# Side-chain swaps in a minibinder for an archease domain-containing protein

The starting design is a 92-residue minibinder that lays one strand and one helix against its target, an archease domain-containing protein from Thermoanaerobaculum. All structures and binding effects here are computed, and none has been measured.

Target sequence: MGAVRFRQLPHTADVRLAVYGQNEEELMRHLALGIGHLVLGRTPQGPPKSSHHFPLPQDDLAARLVRVGNEVVFWLFAKGQVTVDVRLEGQDAELHLRPLSPRSTPHFEIKAVTFHALRPQARGKGGLAAVLTLDL

Starting binder sequence: DFFFVFSFDEVQEVFLDVFGEPDEDLEFRIDDFVFAFIEVLEDASESDENEDEQEKDFAERLYENGFPDITDKQASRIFEELTKLYEKAEKQ

Predicted complex (target, then binder):
């Protein structure tokens, strides 16, 4: 696959990311991997090279998802760091990061992960699901 | 690892074509719709379910989660359309 090609960009309010996880940590990891997959055309992988810790809001799961999602977006677009894992520890989250490959070019930019229509749900047998609206 | 990137307008078209305008907030009705779909895909990755079995599981999940009057024909049509959208997104 060559460099970035001309593509029709999605409408900004239209693109959604549905994520599922067996617990909150897995849900956050799948959110981060989904963001990377959308932007890069393939799911991020490989051993982490660095990490970044940050506090999470203690309000509700929606606030926590939006906080993690926006941190992932920030590190990807502002710092050139791809998230390959998310860990939860106490009241904090930790992004596990790798440098974006020089040969990987984001297909488009995500400006934010939003609260729009965000109602995370507990699913049967302990799983969690959410649909996040992305501002492109 | 499981996630599903989609266009809201495209999934909305599937929903409205099958059910018409809902009495409730369409955004949250779409959530019920999409969650049933991703749960079937997640289960299929862990089992040897074929497409017919996946459609039955999808119908059951819709019935249990916000669509108590769903018919087999409706569920099958929805599953086929969402699968097309899922595969389209994976290729972009």
């Amino acid at each position: 696959m060559g460099a970035v090609r001309f593509r029709q960009l999605p409408h900004t309010a239209d693109v959604r990311l549905a994520v599922y996880g067996q617990n909150e940590e897995e849900l956050m990891r799948h959110l981060a991997l989904g963001i990377g997959h959308l932007v890069l055309g393939r799911t991020p992988q490989g051993p982490p090279k660095s990490s970044h810790h940050f506090p999470l809001p203690q309000d509700d799961l929606a606030a926590r998802l939006v906080r993690v999602g926006n941190e992932v977006v920030f590190w990807l677009f502002a710092k050139g760091q791809v998230t390959v894992d998310v860990r939860l520890e106490g009241q904090d989250a930790e992004l596990h990061l790798r440098p974006l490959s020089p040969r990987s070019t984001p297909h488009f930019e995500i400006k934010a992960v939003t609260f729009h229509a965000l109602r995370p749900q507990a699913r049967g047998k302990g799983g969690l699901a959410a649909v996040l609206t992305l501002d492109l | 690892d499981f996630f599903f990137v989609f266009s809201f307008d495209e999934v909305q078209e599937v929903f409205l074509d099958v059910f018409g305008e809902p009495d409730e907030d369409l955004e949250f009705r779409i959530d019920d719709f999409v969650f049933a779909f991703i749960e079937v895909l997640e289960d299929a990755s862990e089992s040897d379910e074929n497409e017919d079995e996946q459609e039955k599981d999808f119908a059951e999940r819709l019935y249990e989660n916000g669509f108590p009057d769903i018919t087999d024909k409706q569920a099958s049509r929805i599953f086929e359309e969402l699968t097309k959208l899922y595969e389209k997104a994976e290729k972009q």

The binder's Phe4, Phe6 and Phe8 form backbone hydrogen bonds with the target's Ala18, Arg16 and Asp14, pairing along the edge of a target strand. The binder's Phe3 and Val5 reach toward a target helix that carries Leu33, Gly34, His37 and Leu38. The binder's second helix, including Glu27, Phe35, Ile38 and Glu39, lies across the neighbouring target strands and loops.

Each step makes swaps in the binder and is compared with the reference, the best design up to that point.

1. Is the F3V/F6Y/A36V variant predicted to gain or lose affinity for the target? It loses a great deal. In the binder's strand, Val3 still meets the target's Leu17 and Gly34 but no longer reaches Leu33 or His37. Tyr6 keeps the backbone pairing but loses the target's Val131, perhaps because its hydroxyl suits that nonpolar spot poorly. Position 36 stays marginal, and the pose shifts. The starting design remains the reference.

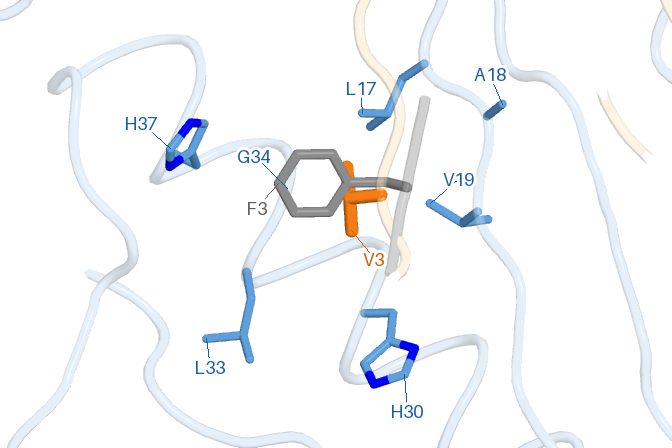
F3V is shown near the target's Leu17, Leu33, Gly34 and His37, with the old side chain gray, the new one orange and target residues blue. Only one of the repeated predictions is pictured each time, with dashes for its possible hydrogen bonds; the text follows the consensus of the predictions, so the two can differ.

2. Does V5I/F35I weaken or strengthen the modelled association with the target? It strengthens it. Ile5, a carbon longer than valine, keeps the target's Leu38 and adds His37. On the binder's second helix, Ile35 gives up the target's Ala130 but retains Gln121, Arg123, Ala129 and Val131, so a ring seems unnecessary there. Either swap could supply the gain, and both go into the new reference.

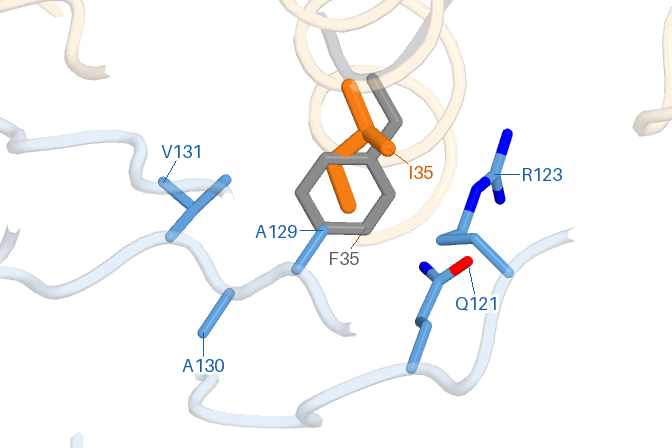
F35I is shown with the target's Gln121, Arg123, Ala129, Ala130 and Val131.

3. Does F8L/I38A cost us any predicted binding? Yes, a large amount. At the start of the binder's first helix, Leu8 still touches the target's Arg16 but loses Asp14, backbone hydrogen bond included. Ala38 is too short to reach the target's Val19 and Tyr20 as isoleucine does. Both losses plausibly matter, and the reference stands.

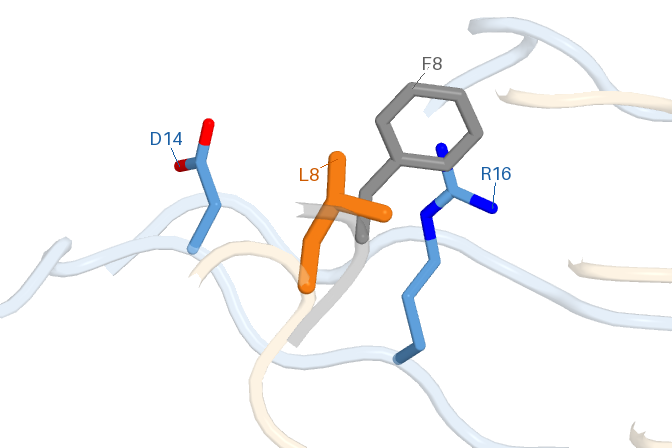
F8L is shown with the target's Asp14 and Arg16.

4. Might F3V/E39L be expected to bind more poorly? Yes, much more poorly. Val3 picks up the target's Val19 but again lets go of Leu33 and His37. Leu39 stays against the target's Tyr20 and Arg123, yet without a charge it cannot keep glutamate's salt bridge to that arginine. The damage could come from either site, and neither swap is kept.

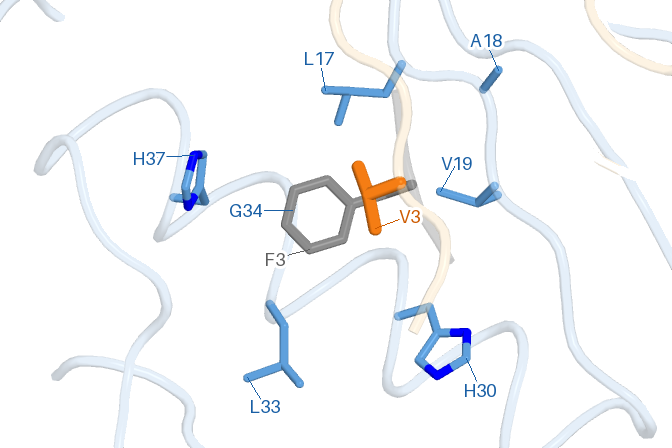
F3V is shown with the target's Leu17, Val19, Leu33, Gly34 and His37.

5. With F2N/F4M made, would you predict a stronger or weaker binder? Neither; it is comparable to the reference, which stays. Asn2 trades contact with the target's His30 for Tyr20 while preserving the backbone hydrogen bond to Tyr20. Met4 likewise preserves the bond to the target's Ala18. These binder positions appear to work mainly through their backbones, which would explain why their rings can go.

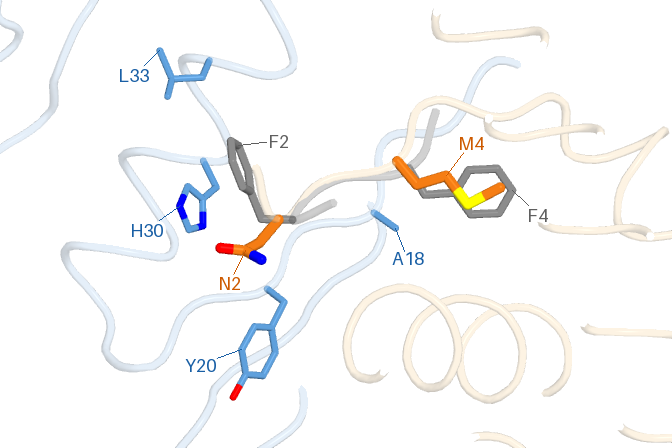
F2N and F4M are shown with the target's Ala18, Tyr20, His30 and Leu33.

6. Judge F4I/E27Y: does computed binding drop? Yes, it drops steeply. Ile4 maintains the backbone bond to the target's Ala18. Tyr27, however, only grazes the target's Arg16 and His116, where glutamate makes a salt bridge and a hydrogen bond, and it loses Ala117. The missing carboxylate is the likelier cause, even though the binder's Asp31 now pairs with Arg16. The reference is unchanged.

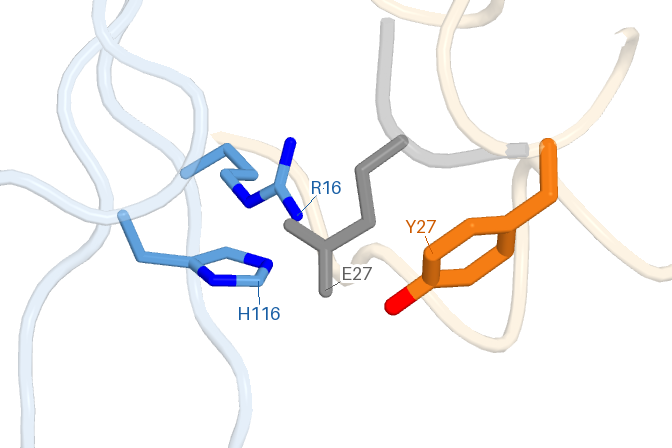
E27Y is shown with the target's Arg16 and His116, the old binder laid onto the new pose.

7. Does the F6L/N65H variant gain or lose predicted affinity? It loses heavily, and no reliable bound arrangement emerges, so its contacts cannot be read. In the reference, the binder's Phe6 rests against the target's Arg16 and Val131, whereas the loop residue Asn65 only brushes Arg123. That makes the lost ring the stronger suspect. Both swaps are dropped.

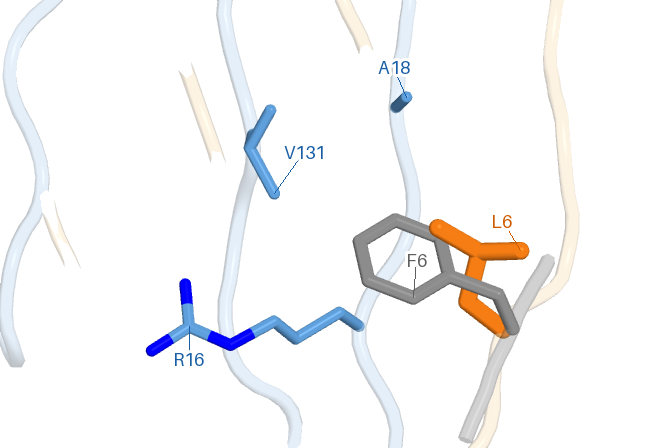
F6L is shown with the target's Arg16, Ala18 and Val131.

8. Is D1S/F28A/A89M expected to weaken or strengthen the association? It strengthens it. Position 1 has no lasting target contact before or after. Ala28 gives up phenylalanine's contact with the target's Ala117 and scarcely reaches Arg119. Met89, in the binder's fourth helix, turns a glancing approach to the target's His37 into a hydrogen bond involving the backbone. That bond may help, as may shedding bulk at 28, but the effects cannot be separated. This variant becomes the reference.

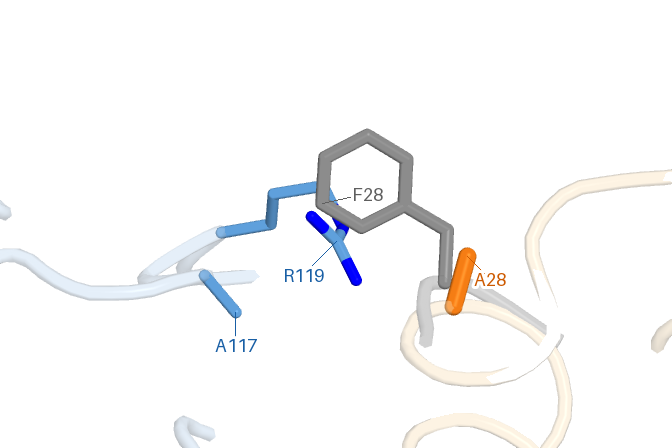
F28A is shown with the target's Ala117 and Arg119.

9. Does F2H/F6V/K73D cost any modelled binding? Yes, much is lost. His2 reproduces phenylalanine's contacts with the target's Tyr20 and His30, and position 73 makes no stable contact either way. Val6 retains its backbone bond but loses side-chain contact with the target's Arg16 and Val131, and the binder's Phe8 also slips off Arg16. Suspicion again falls on position 6, and we keep the reference.

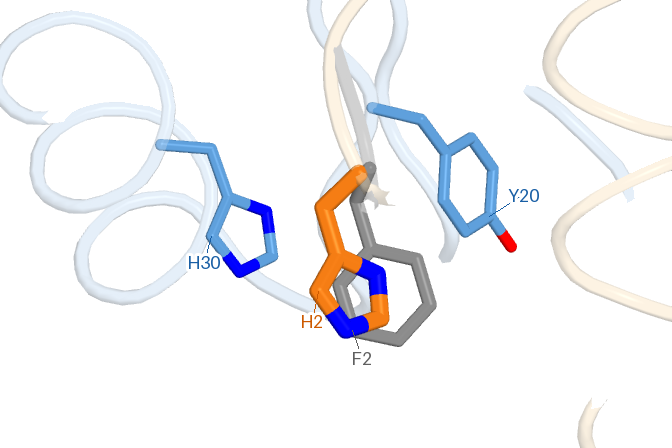
F2H is shown with the target's Tyr20 and His30.

10. Should we expect F3L/F6L/E39I to bind more poorly? Yes, far more poorly, and the binder cannot be placed with confidence. The swaps remove the ring lying against the target's helix, the ring beside its Arg16 and Val131, and the charge paired with its Arg123. All the replacements are hydrophobic, which suggests that greasiness alone cannot stand in for shape and charge. None is carried forward.

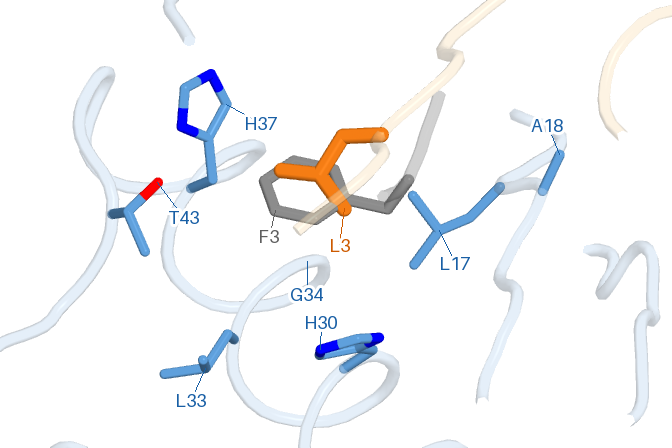
F3L is shown with the target's Leu17, Leu33, Gly34, His37 and Thr43.

11. Would F6V/E39L give a stronger or weaker binder in the prediction? A much weaker one. Val6 again holds only its backbone bond to the target's Arg16. Leu39 adds contact with the target's Ala129 but forfeits the Arg123 salt bridge. The binder's Val34 now touches the target's Val131, apparently without making up for these losses. The reference stays.

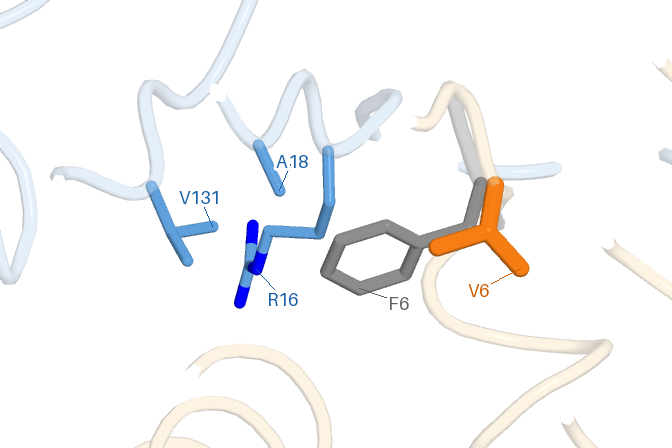
F6V is shown with the target's Arg16, Ala18 and Val131.

12. Judge F2Y/F8M/E49L: does predicted binding fall? No, it holds about steady. Tyr2 keeps the contacts with the target's Tyr20 and His30, and the loop position 49 remains uninvolved. Met8 preserves contact with the target's Asp14 and Arg16 along with the backbone bond to Asp14. Its long, flexible chain may follow phenylalanine's path better than branched leucine does in step 3. With no clear gain, the reference is retained.

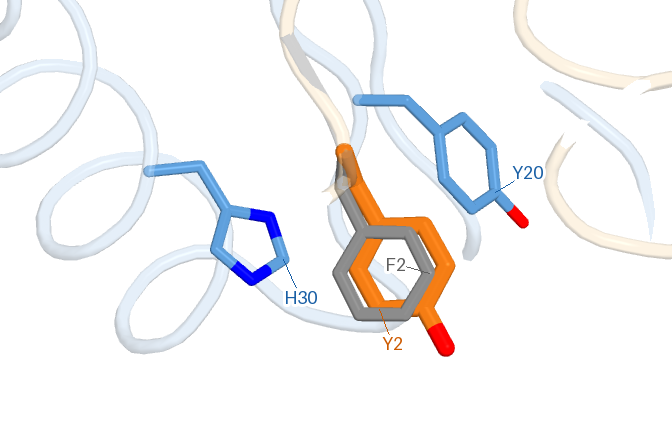
F2Y is shown with the target's Tyr20 and His30.

13. Does E21L/E42F gain or lose computed affinity? Neither; affinity is about the same. Position 21, in a binder loop, has no persistent target contact. Phe42 keeps the target's Tyr20 and adds Gln22, while the binder's Ser7, Phe8 and Asp9 form new contacts with the target's Asp14. The contacts do not explain why these additions bring no clear benefit. The reference stands.

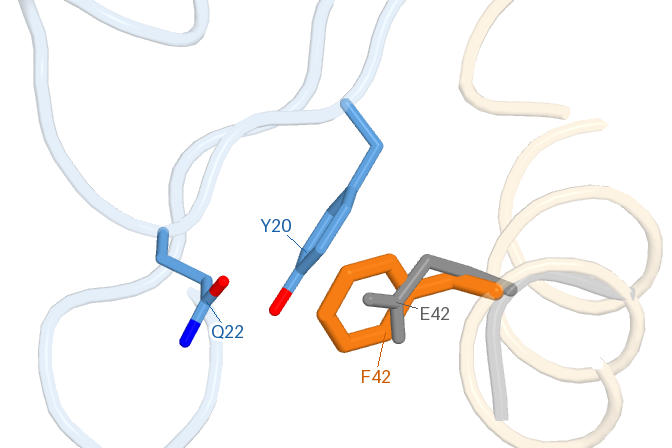
E42F is shown with the target's Tyr20 and Gln22.

14. Does F2H/F8M/R29D weaken or strengthen the predicted association? It does neither appreciably. His2 and Met8 keep the contacts of the rings they replace, and the charge reversal at binder position 29 involves no regular target partner. The binder's Glu27 comes near the like-charged target Asp14, while its Asp31 pairs with the target's Arg16. The reference stays, and the tolerance of His2 here points further toward Val6 in step 9.

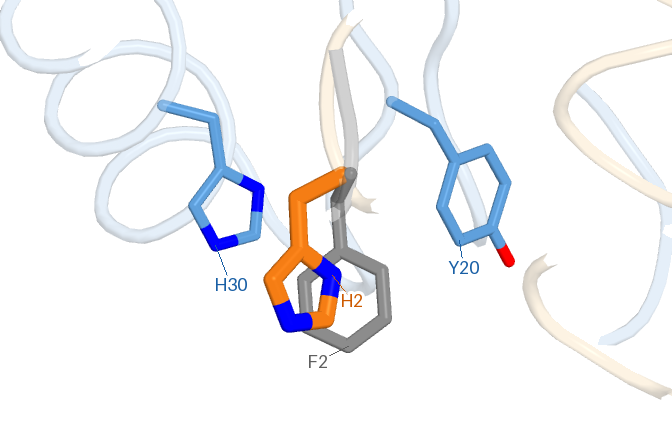
F2H is shown beside the target's Tyr20 and His30.

15. Does I5V/F6V/F8M cost us binding in the model? Yes, a great deal. Val5 keeps the target's Leu38 but exchanges His37 for Leu17. Val6 loses side-chain contact with the target's Arg16 and Val131, and Met8 keeps its backbone bond to Asp14 but otherwise touches only Arg16. Since Met8 is tolerated in steps 12 and 14, the shortened strand side chains are the probable cause. The swaps are discarded.

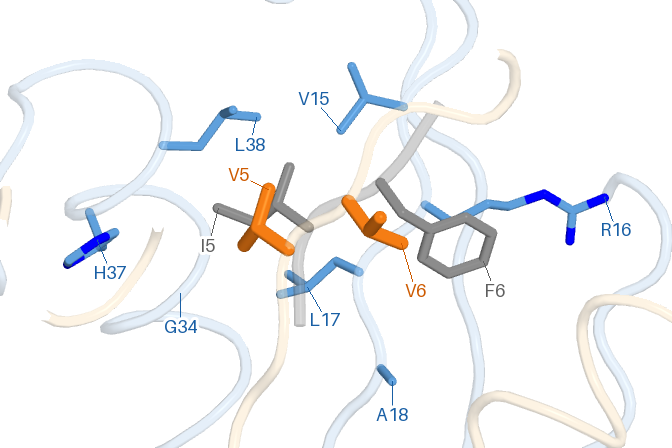
I5V and F6V are shown with the target's Arg16, Leu17, His37 and Leu38.

16. Might F4E/I38P be expected to bind more poorly? Yes, and by a wide margin. Glu4 keeps the backbone bond to the target's Ala18, though it brings a charge to the paired strand. Pro38 holds the target's Tyr20 but loses Ala18 and Val19, and the pose shifts. Proline lacks the amide hydrogen that a helix uses, so it may also distort the binder's second helix. The reference is unchanged.

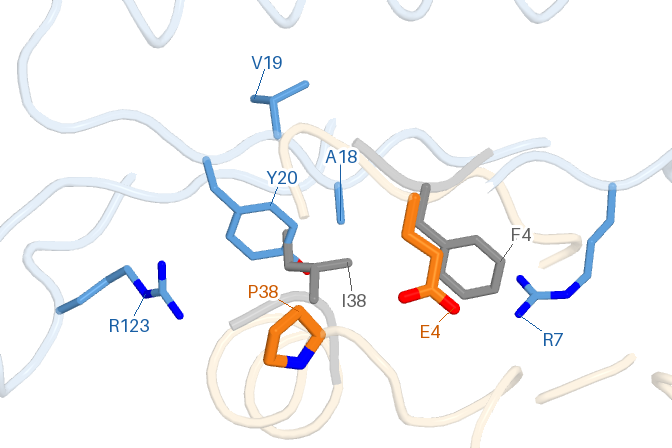
F4E and I38P are shown with the target's Ala18, Val19, Tyr20 and Arg123.

The best design overall is the reference from step 8, carrying D1S/V5I/F28A/F35I/A89M. It is predicted to bind far better than the starting design, with a confidently modelled interface.

Final binder sequence: SFFFIFSFDEVQEVFLDVFGEPDEDLEARIDDFVIAFIEVLEDASESDENEDEQEKDFAERLYENGFPDITDKQASRIFEELTKLYEKMEKQ

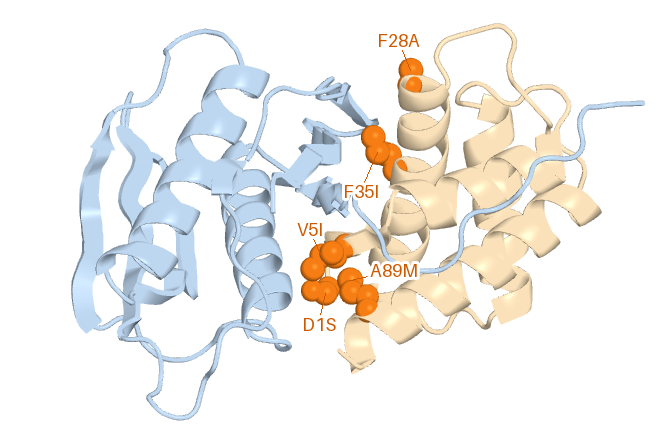
The whole final complex is shown with the target pale blue, the binder pale orange and the side chains that differ from the start as orange spheres.

The predictions favor a binder whose backbone pairs with the target's Tyr20, Ala18, Arg16 and Asp14 through positions 2, 4, 6 and 8. Phenylalanine at 6, against the target's Arg16 and Val131, has the most support: every variant replacing it fares far worse, although each also carries other swaps. The same holds for Phe3, which spans the target's Leu17 and the helix around Gly34. Isoleucine is favored at 5 beside it. Position 8 accepts phenylalanine or methionine, position 4 accepts methionine, and position 2 takes aromatic or polar side chains.

On the binder's second helix, the predictions favor isoleucine at 35 near the target's Ala129 and Val131, and at 38 over Ala18, Val19 and Tyr20. They also favor glutamates at 27 and 39, paired with the target's Arg16 and Arg123. Ser1, Ala28 and Met89 are supported only as a set. The changes they disfavor are shrinking the rings at 3 and 6, adding a hydroxyl at 6, putting alanine or proline at 38, and trading either salt bridge for an uncharged, bulky side chain.